# Minibinder edits against a DUF2958 domain-containing protein

The binder covered a patch of helices, strands and loops on a DUF2958 domain-containing protein from a Thermoanaerobaculia bacterium, a surface mixing aromatic and acidic side chains. All structures and outcomes here were computed, not measured, with each design judged at its predicted interface.

Target sequence: MNEPTATTPRHLEQLLPLLRRYVPATQLRFLWSLATDSEEAEAFANQLRELATTIDAMPLTYQGDRIARLHYFAPSADWWITELDAGDGTASHPRLEPQHQAFGLSRLFDDPELGYISLPELLRTPGVEIDLYWSPKSVEDLRARCAR

Starting binder, 94 residues: MSSIDVVRFFRRLLFDRARRGIDTGNPSALVYAKFRATILQRAAEKDPDVSPAELQQFDALKSLFSRAAEAIKNGESSDELRRLRRELERIFGQ

Predicted complex (target, then binder):
């Protein structure tokens, strides 16, 4: 039986505002519980730090190199992210989704399509997870794999 | 996408994660896989399209994930890790 720690490390809590913007809520609750209340807490805390580091280092819109450094998946869909919008997540208009977008390759059915991706819509997709074990791959490689 | 296709998709995902965890000596990958298998099993138990055989596979997977995580943490021999890897492959359709 794991003995949970009584406190969460302060630096991990400092990551939470960022992680909430990029990690599906249900998945983040799982990971947070593992990082604070499990025998493997330090390993999961390090994984969350690595994820935050990857997100912070993502190329911004128009600065990308067409390498997907983030991957989200759901049972019937994949989103491979190459660039993040520099916006702060606020909506450009009161009745629109917040300006919290990514750019990348989406496969919702058969044909992958390069374009903008609403992160709030992505994160609300049932069953979606951010891929914790993703290795960066080029858009060209991903398109070739999808065509098979 | 049918419920059985969802179960099969997530089973394959669990396999890939567990295999990588064993190959790289990363017990946290196996702990995460076991946690996800538990959640998926609860959903699958409520789905009439999921077969009894597929439901039983979740118990075998969770047991394997636990044993592999412990073997890695305890520094067990590469022979034991290879046995666990072969068992994983057997469960996923070898």
């Amino acid at each position: 039986m794991n003995e949970p720690t009584a406190t969460t490390p302060r630096h991990l809590e400092q990551l939470l505002p960022l992680l909430r913007r990029y990690v599906p809520a249900t998945q983040l609750r799982f990971l947070w519980s593992l990082a604070t209340d499990s025998e493997e807490a330090e390993a999961f805390a390090n994984q969350l730090r690595e994820l935050a580091t990857t997100i912070d280092a993502m190329p911004l819109t128009y600065q990308g190199d067409r390498i997907a450094r983030l991957h989200y998946f759901a049972p019937s869909a994949d989103w491979w992210i190459t660039e993040l919008d520099a916006g702060d997540g606020t909506a450009s208009h009161p009745r629109l989704e917040p300006q919290h977008q990514a750019f990348g390759l989406s496969r919702l059915f058969d044909d992958p399509e390069l374009g903008y991706i609403s992160l709030p819509e992505l994160l609300r997709t049932p069953g979606v997870e951010i891929d914790l074990y993703w290795s960066p791959k080029s858009v060209e490689d991903l398109r070739a794999r999808c065509a098979r | 996408m049918s419920s059985i296709d969802v179960v099969r998709f997530f089973r394959r995902l669990l396999f890939d994660r567990a295999r990588r965890g064993i190959d790289t000596g990363n017990p946290s990958a196996l702990v995460y896989a076991k946690f996800r298998a538990t959640i998926l099993q609860r959903a699958a138990e409520k789905d009439p399209d999921v077969s009894p055989a597929e439901l039983q596979q979740f118990d075998a997977l969770k047991s394997l994930f636990s044993r592999a995580a412990e073997a890695i943490k305890n520094g067990e021999s590469s022979d034991e890790l290879r046995r666990l890897r072969r068992e994983l492959e057997r469960i996923f359709g070898q």

The binder's first helix lay against target F73, P75, D131 and Y133, and its second against target F30, F44 and E129. Each trial edited the best binder so far, called the incumbent.

## Trial 1: L to K at position 13, A to L at 29, V to L at 31, F to L at 35

In this variant, the predicted interaction was weakened, and no reliable pose emerged. Binder L13 had touched target F73, while A29, V31 and F35 met target Y133, E40/F44 and F30, respectively. Adding a charge and reshaping three nonpolar side chains may have spoiled the fit.

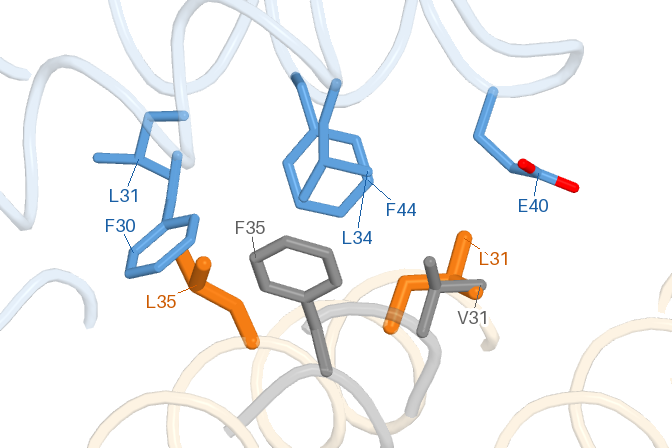
V to L at 31 and F to L at 35 near target F30, E40 and F44, with old side chains gray, new ones orange and target residues blue. The close-ups each come from a single predicted structure, whose polar contacts are dashed; the text follows the consensus of the predictions, so the two can differ.

## Trial 2: L to R at position 13, Y to H at 32

This pair was predicted to underperform the incumbent, leaving the binder's placement uncertain. Binder Y32 had hydrogen-bonded to target Q27 and E129 while nestling against L31, F44 and L132. The shorter histidine probably could not do both jobs, though the charge at 13 may also have mattered.

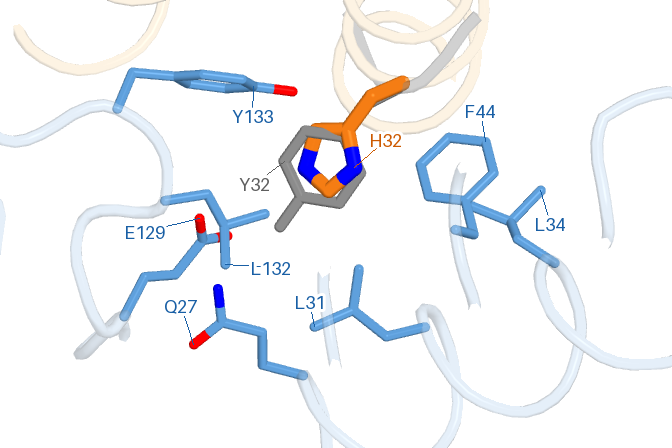
Y to H at 32, overlaid on the earlier pose, near target Q27, F44 and E129.

## Trial 3: F to M at position 10, R to Q at 36

Against the target, this form did worse than the incumbent in the model and found no dependable pose. Binder F10 had rested on target P75, and R36 had lain against target F30 and formed a salt bridge with E129. Neutral glutamine could not keep that charge pairing.

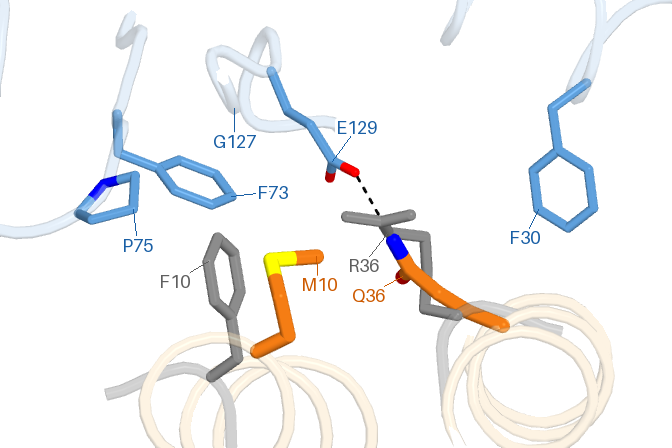
R to Q at 36 and F to M at 10 near target F30, P75 and E129.

## Trial 4: Y to R at position 32, R to Y at 36

The modelled interaction weakened, with no convincing placement. The swap put a charge among target L31, F44 and L132 and removed the positive partner of target E129, plausibly mismatching both sites.

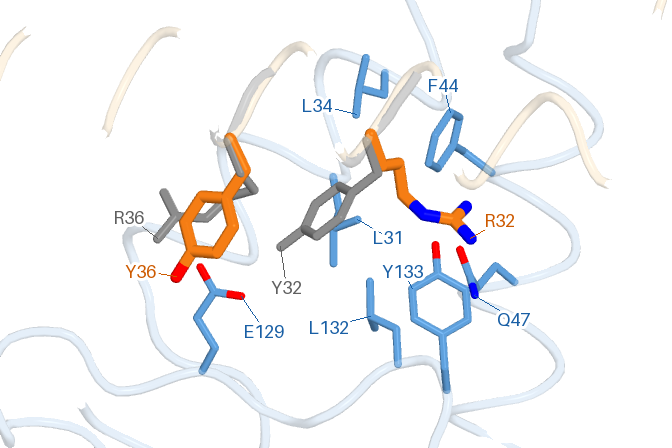
Y to R at 32 and R to Y at 36, overlaid on the earlier pose, near target F44, E129 and L132.

## Trial 5: V to L at position 31, R to E at 36

These edits were predicted to fall short of the incumbent, and the pose was unresolved. Glutamate probably repelled target E129, which arginine had attracted, although the larger leucine beside target E40 and F44 could have contributed.

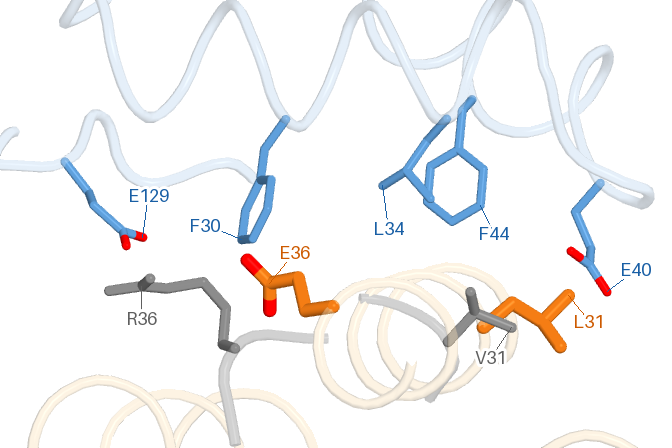
V to L at 31 and R to E at 36 near target E40, F44 and E129.

## Trial 6: D to R at position 16, G to Y at 21, F to H at 35, R to K at 36

This form was predicted to perform better and became the incumbent. Binder Y21 reached target Y133, which glycine had not. On helix 2, H35 kept target F30 and added L34, while K36 retained the E129 salt bridge but left F30. Binder R16, like the aspartate before it, made no steady contact. The added packing may have outweighed contacts lost from binder R17 and R20 to target Y133, and from binder S28 to target F44.

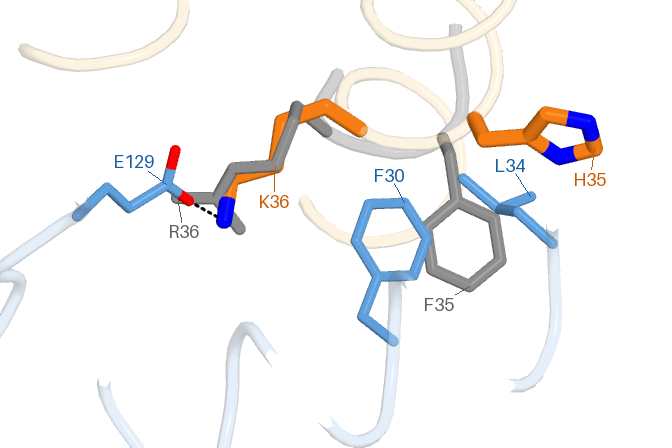
F to H at 35 and R to K at 36 near target F30, L34 and E129.

## Trial 7: F to Y at position 9, A to L at 29

Here the computed interaction was weaker. Binder Y9 kept target A74 and P75 and added a hydrogen bond to the A74 backbone, while binder L29 extended from target Y133 to L132. These added contacts did not explain the decline.

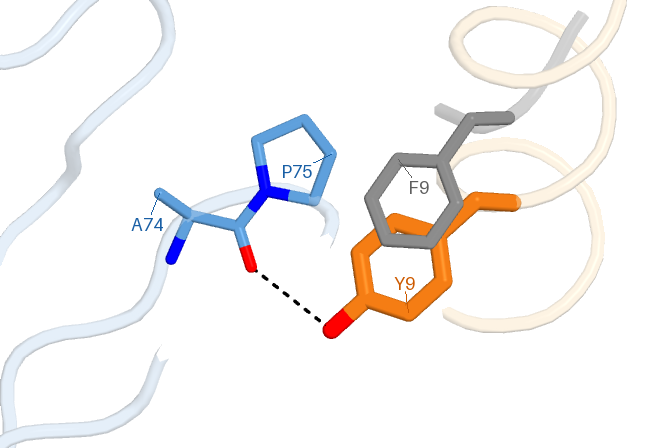
F to Y at 9 beside target A74 and P75.

## Trial 8: F to N at position 9, A to S at 29, Y to Q at 32, K to M at 36

This set was predicted to underperform the incumbent by a wide margin, with no credible pose. It removed the rings facing target P75 and F44, put a polar group beside target Y133 and neutralized the partner of target E129. Any of these could have been costly.

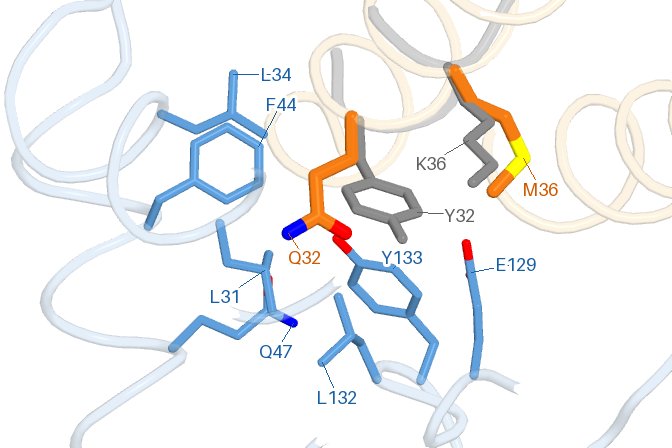
Y to Q at 32 and K to M at 36, overlaid on the earlier pose, near target F44, E129 and L132.

## Trial 9: H to M at position 35, K to Y at 73

The model placed this form below the incumbent. Binder M35 touched target F30 and L34 as histidine had. On helix 3, however, binder Y73 only grazed target E40, where lysine had formed a salt bridge, a plausible source of the decline.

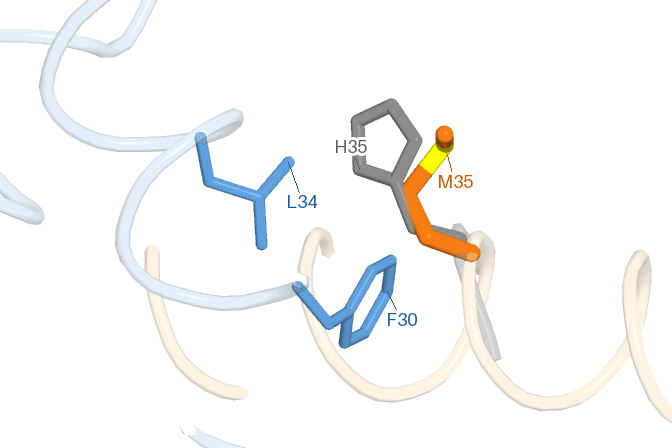
H to M at 35 beside target F30 and L34.

## Trial 10: R to K at position 17, A to Q at 29, Y to E at 32, K to M at 73

The predicted interaction was greatly weakened, and the binder had no reliable placement. Glutamate at 32 brought a negative charge to a nonpolar site bordering target E129, probably a poor match. The other edits altered contacts with target F73, D131 and Y133 and removed the positive partner of E40.

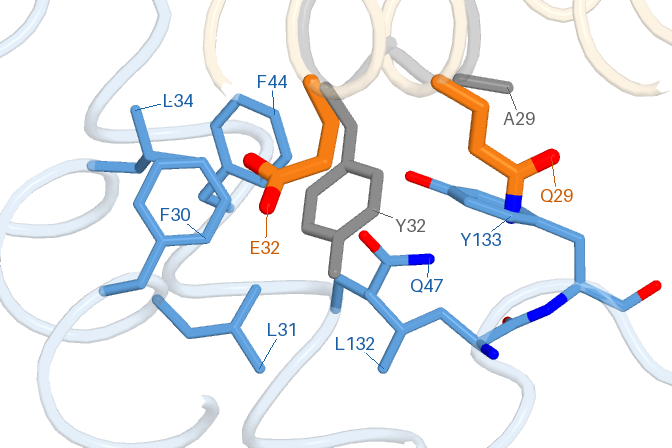
Y to E at 32 and A to Q at 29, overlaid on the earlier pose, near target F30, F44 and Y133.

## Trial 11: L to T at position 13, R to M at 17

This pair outperformed the incumbent in the prediction and was carried forward. Both new residues still touched target F73, although position 17 gave up its salt bridge with target D131. Binder R12 gained target P75 and a hydrogen bond to S76, and binder R16 reached target F73. Smaller side chains may have let helix 1 settle more favorably.

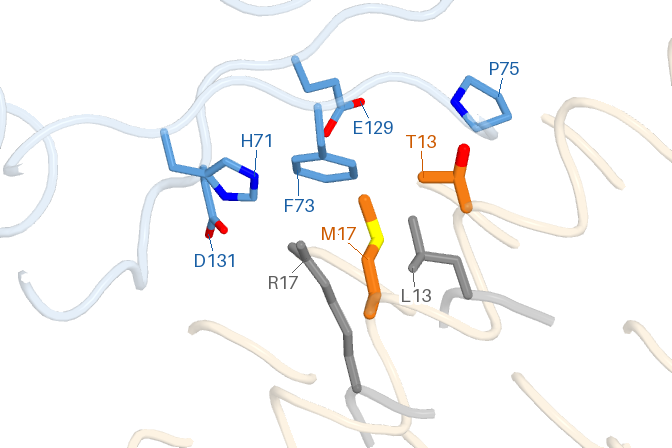
R to M at 17 and L to T at 13 near target F73, P75 and D131.

## Trial 12: R to K at position 12, S to G at 28, V to I at 31, I to L at 39

This form was predicted to do better against the target and was kept. Binder K12 held target P75 but lost the S76 hydrogen bond, and binder G28 only brushed target Y133, as serine had. Binder I31 still met target E40 and F44, and binder L39 still met target F30. The contacts offered no clear reason for the gain.

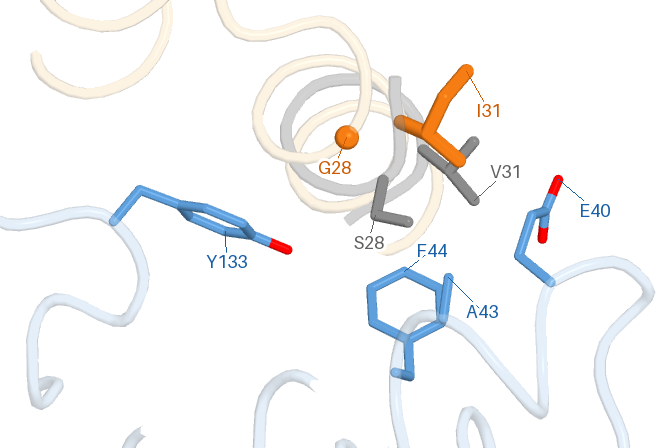
V to I at 31 and S to G at 28 near target E40, F44 and Y133.

## Trial 13: T to V at position 13, R to H at 20

The modelled interaction strengthened, making this the incumbent. Binder V13 remained marginal, near target P75 and G127. Binder H20 replaced a salt bridge to target D131 with a hydrogen bond and lay against both D131 and F73. Binder Y21 also reached target F73. A compact polar ring may suit this junction of aromatic and acidic surface.

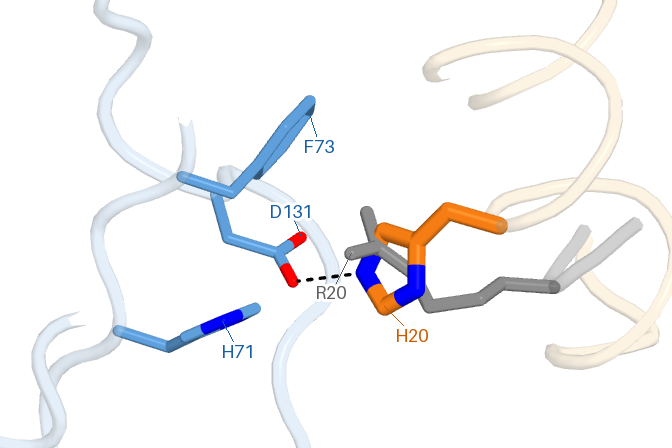
R to H at 20 near target H71, F73 and D131.

## Trial 14: R to W at position 16, Y to R at 21

This pair was predicted to trail the incumbent badly. By now binder R16 lay on target F73 and P75, hydrogen-bonded to the A74 and A77 backbone, and paired with D78. Tryptophan merely skimmed target P75. Binder R21 traded packing on target F73 and Y133 for a D131 salt bridge, while binder H20 lost its F73 contact and D131 hydrogen bond. The new bridge apparently could not offset these losses.

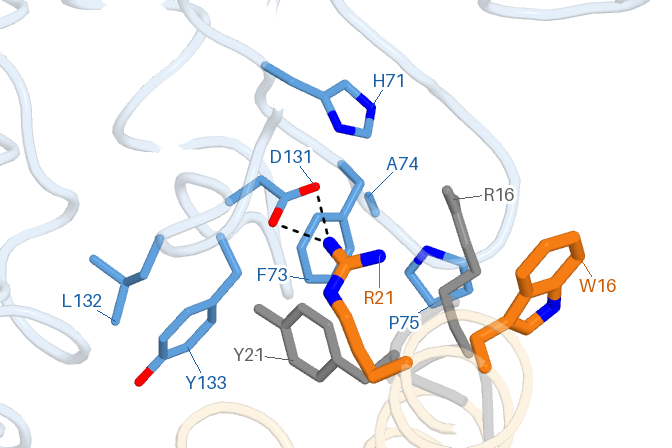
R to W at 16 and Y to R at 21 near target F73, P75, D131 and Y133.

## Trial 15: F to K at position 9, K to W at 12, A to D at 29, Y to D at 32

This form performed far worse in the model, with no trustworthy pose. Charges replaced the binder's packing against target P75, P126, G127, Y133 and the site around F44, and a bulky ring arrived beside P75. The aspartate at 32 may also have repelled target E129.

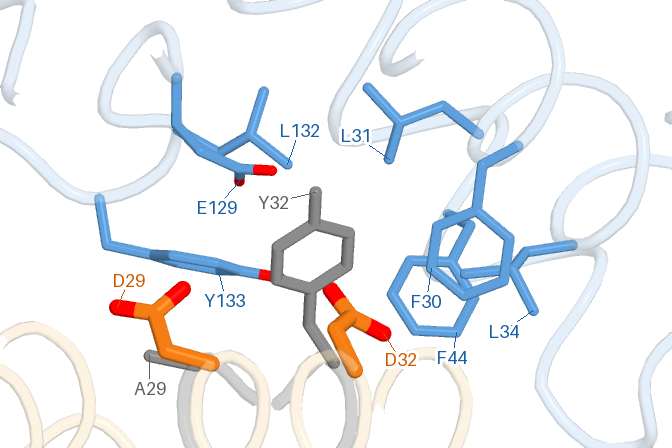
Y to D at 32 and A to D at 29, overlaid on the earlier pose, near target F44, E129 and Y133.

## What the predictions favor

The best design came from trial 13 and carried forward the edits of trials 6, 11 and 12, with position 13 ending as valine. Its interface was confidently modelled and predicted to be far better than the starting one.

Final binder: MSSIDVVRFFRKVLFRMARHYIDTGNPGALIYAKHKATLLQRAAEKDPDVSPAELQQFDALKSLFSRAAEAIKNGESSDELRRLRRELERIFGQ

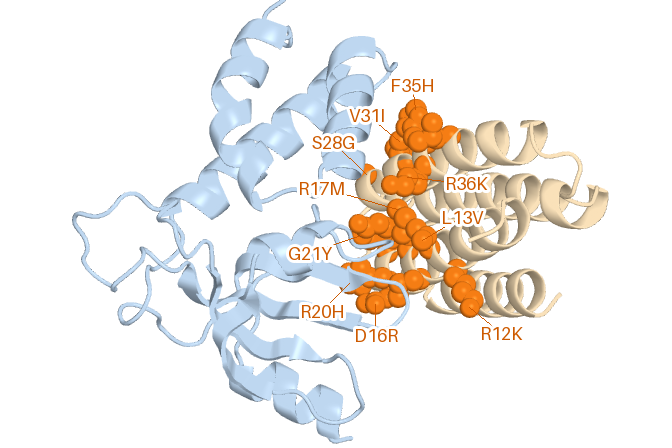
The final complex, with the target pale blue, the binder pale orange and side chains that differ from the start as orange spheres.

Every trial combined edits, so individual preferences remain inferences. On helix 1, the predictions favored phenylalanine at 9 against target P75, arginine at 16 for target D78 and the nearby backbone, and methionine at 17 against target F73. They also favored a polar ring at 20 for target D131 and an aromatic at 21 spanning target F73 and Y133.

On helix 2, they favored small residues at 28 and 29 beside target Y133, and tyrosine at 32 to combine nonpolar packing with hydrogen bonds to target Q27 and E129. Histidine at 35 and leucine at 39 covered target F30, while a positive charge at 36 paired with target E129.

The predictions argued against replacing binder Y32, removing the positive charge at 36, or putting charges at 9, 13 or 29. Every variant that did so lost its reliable pose.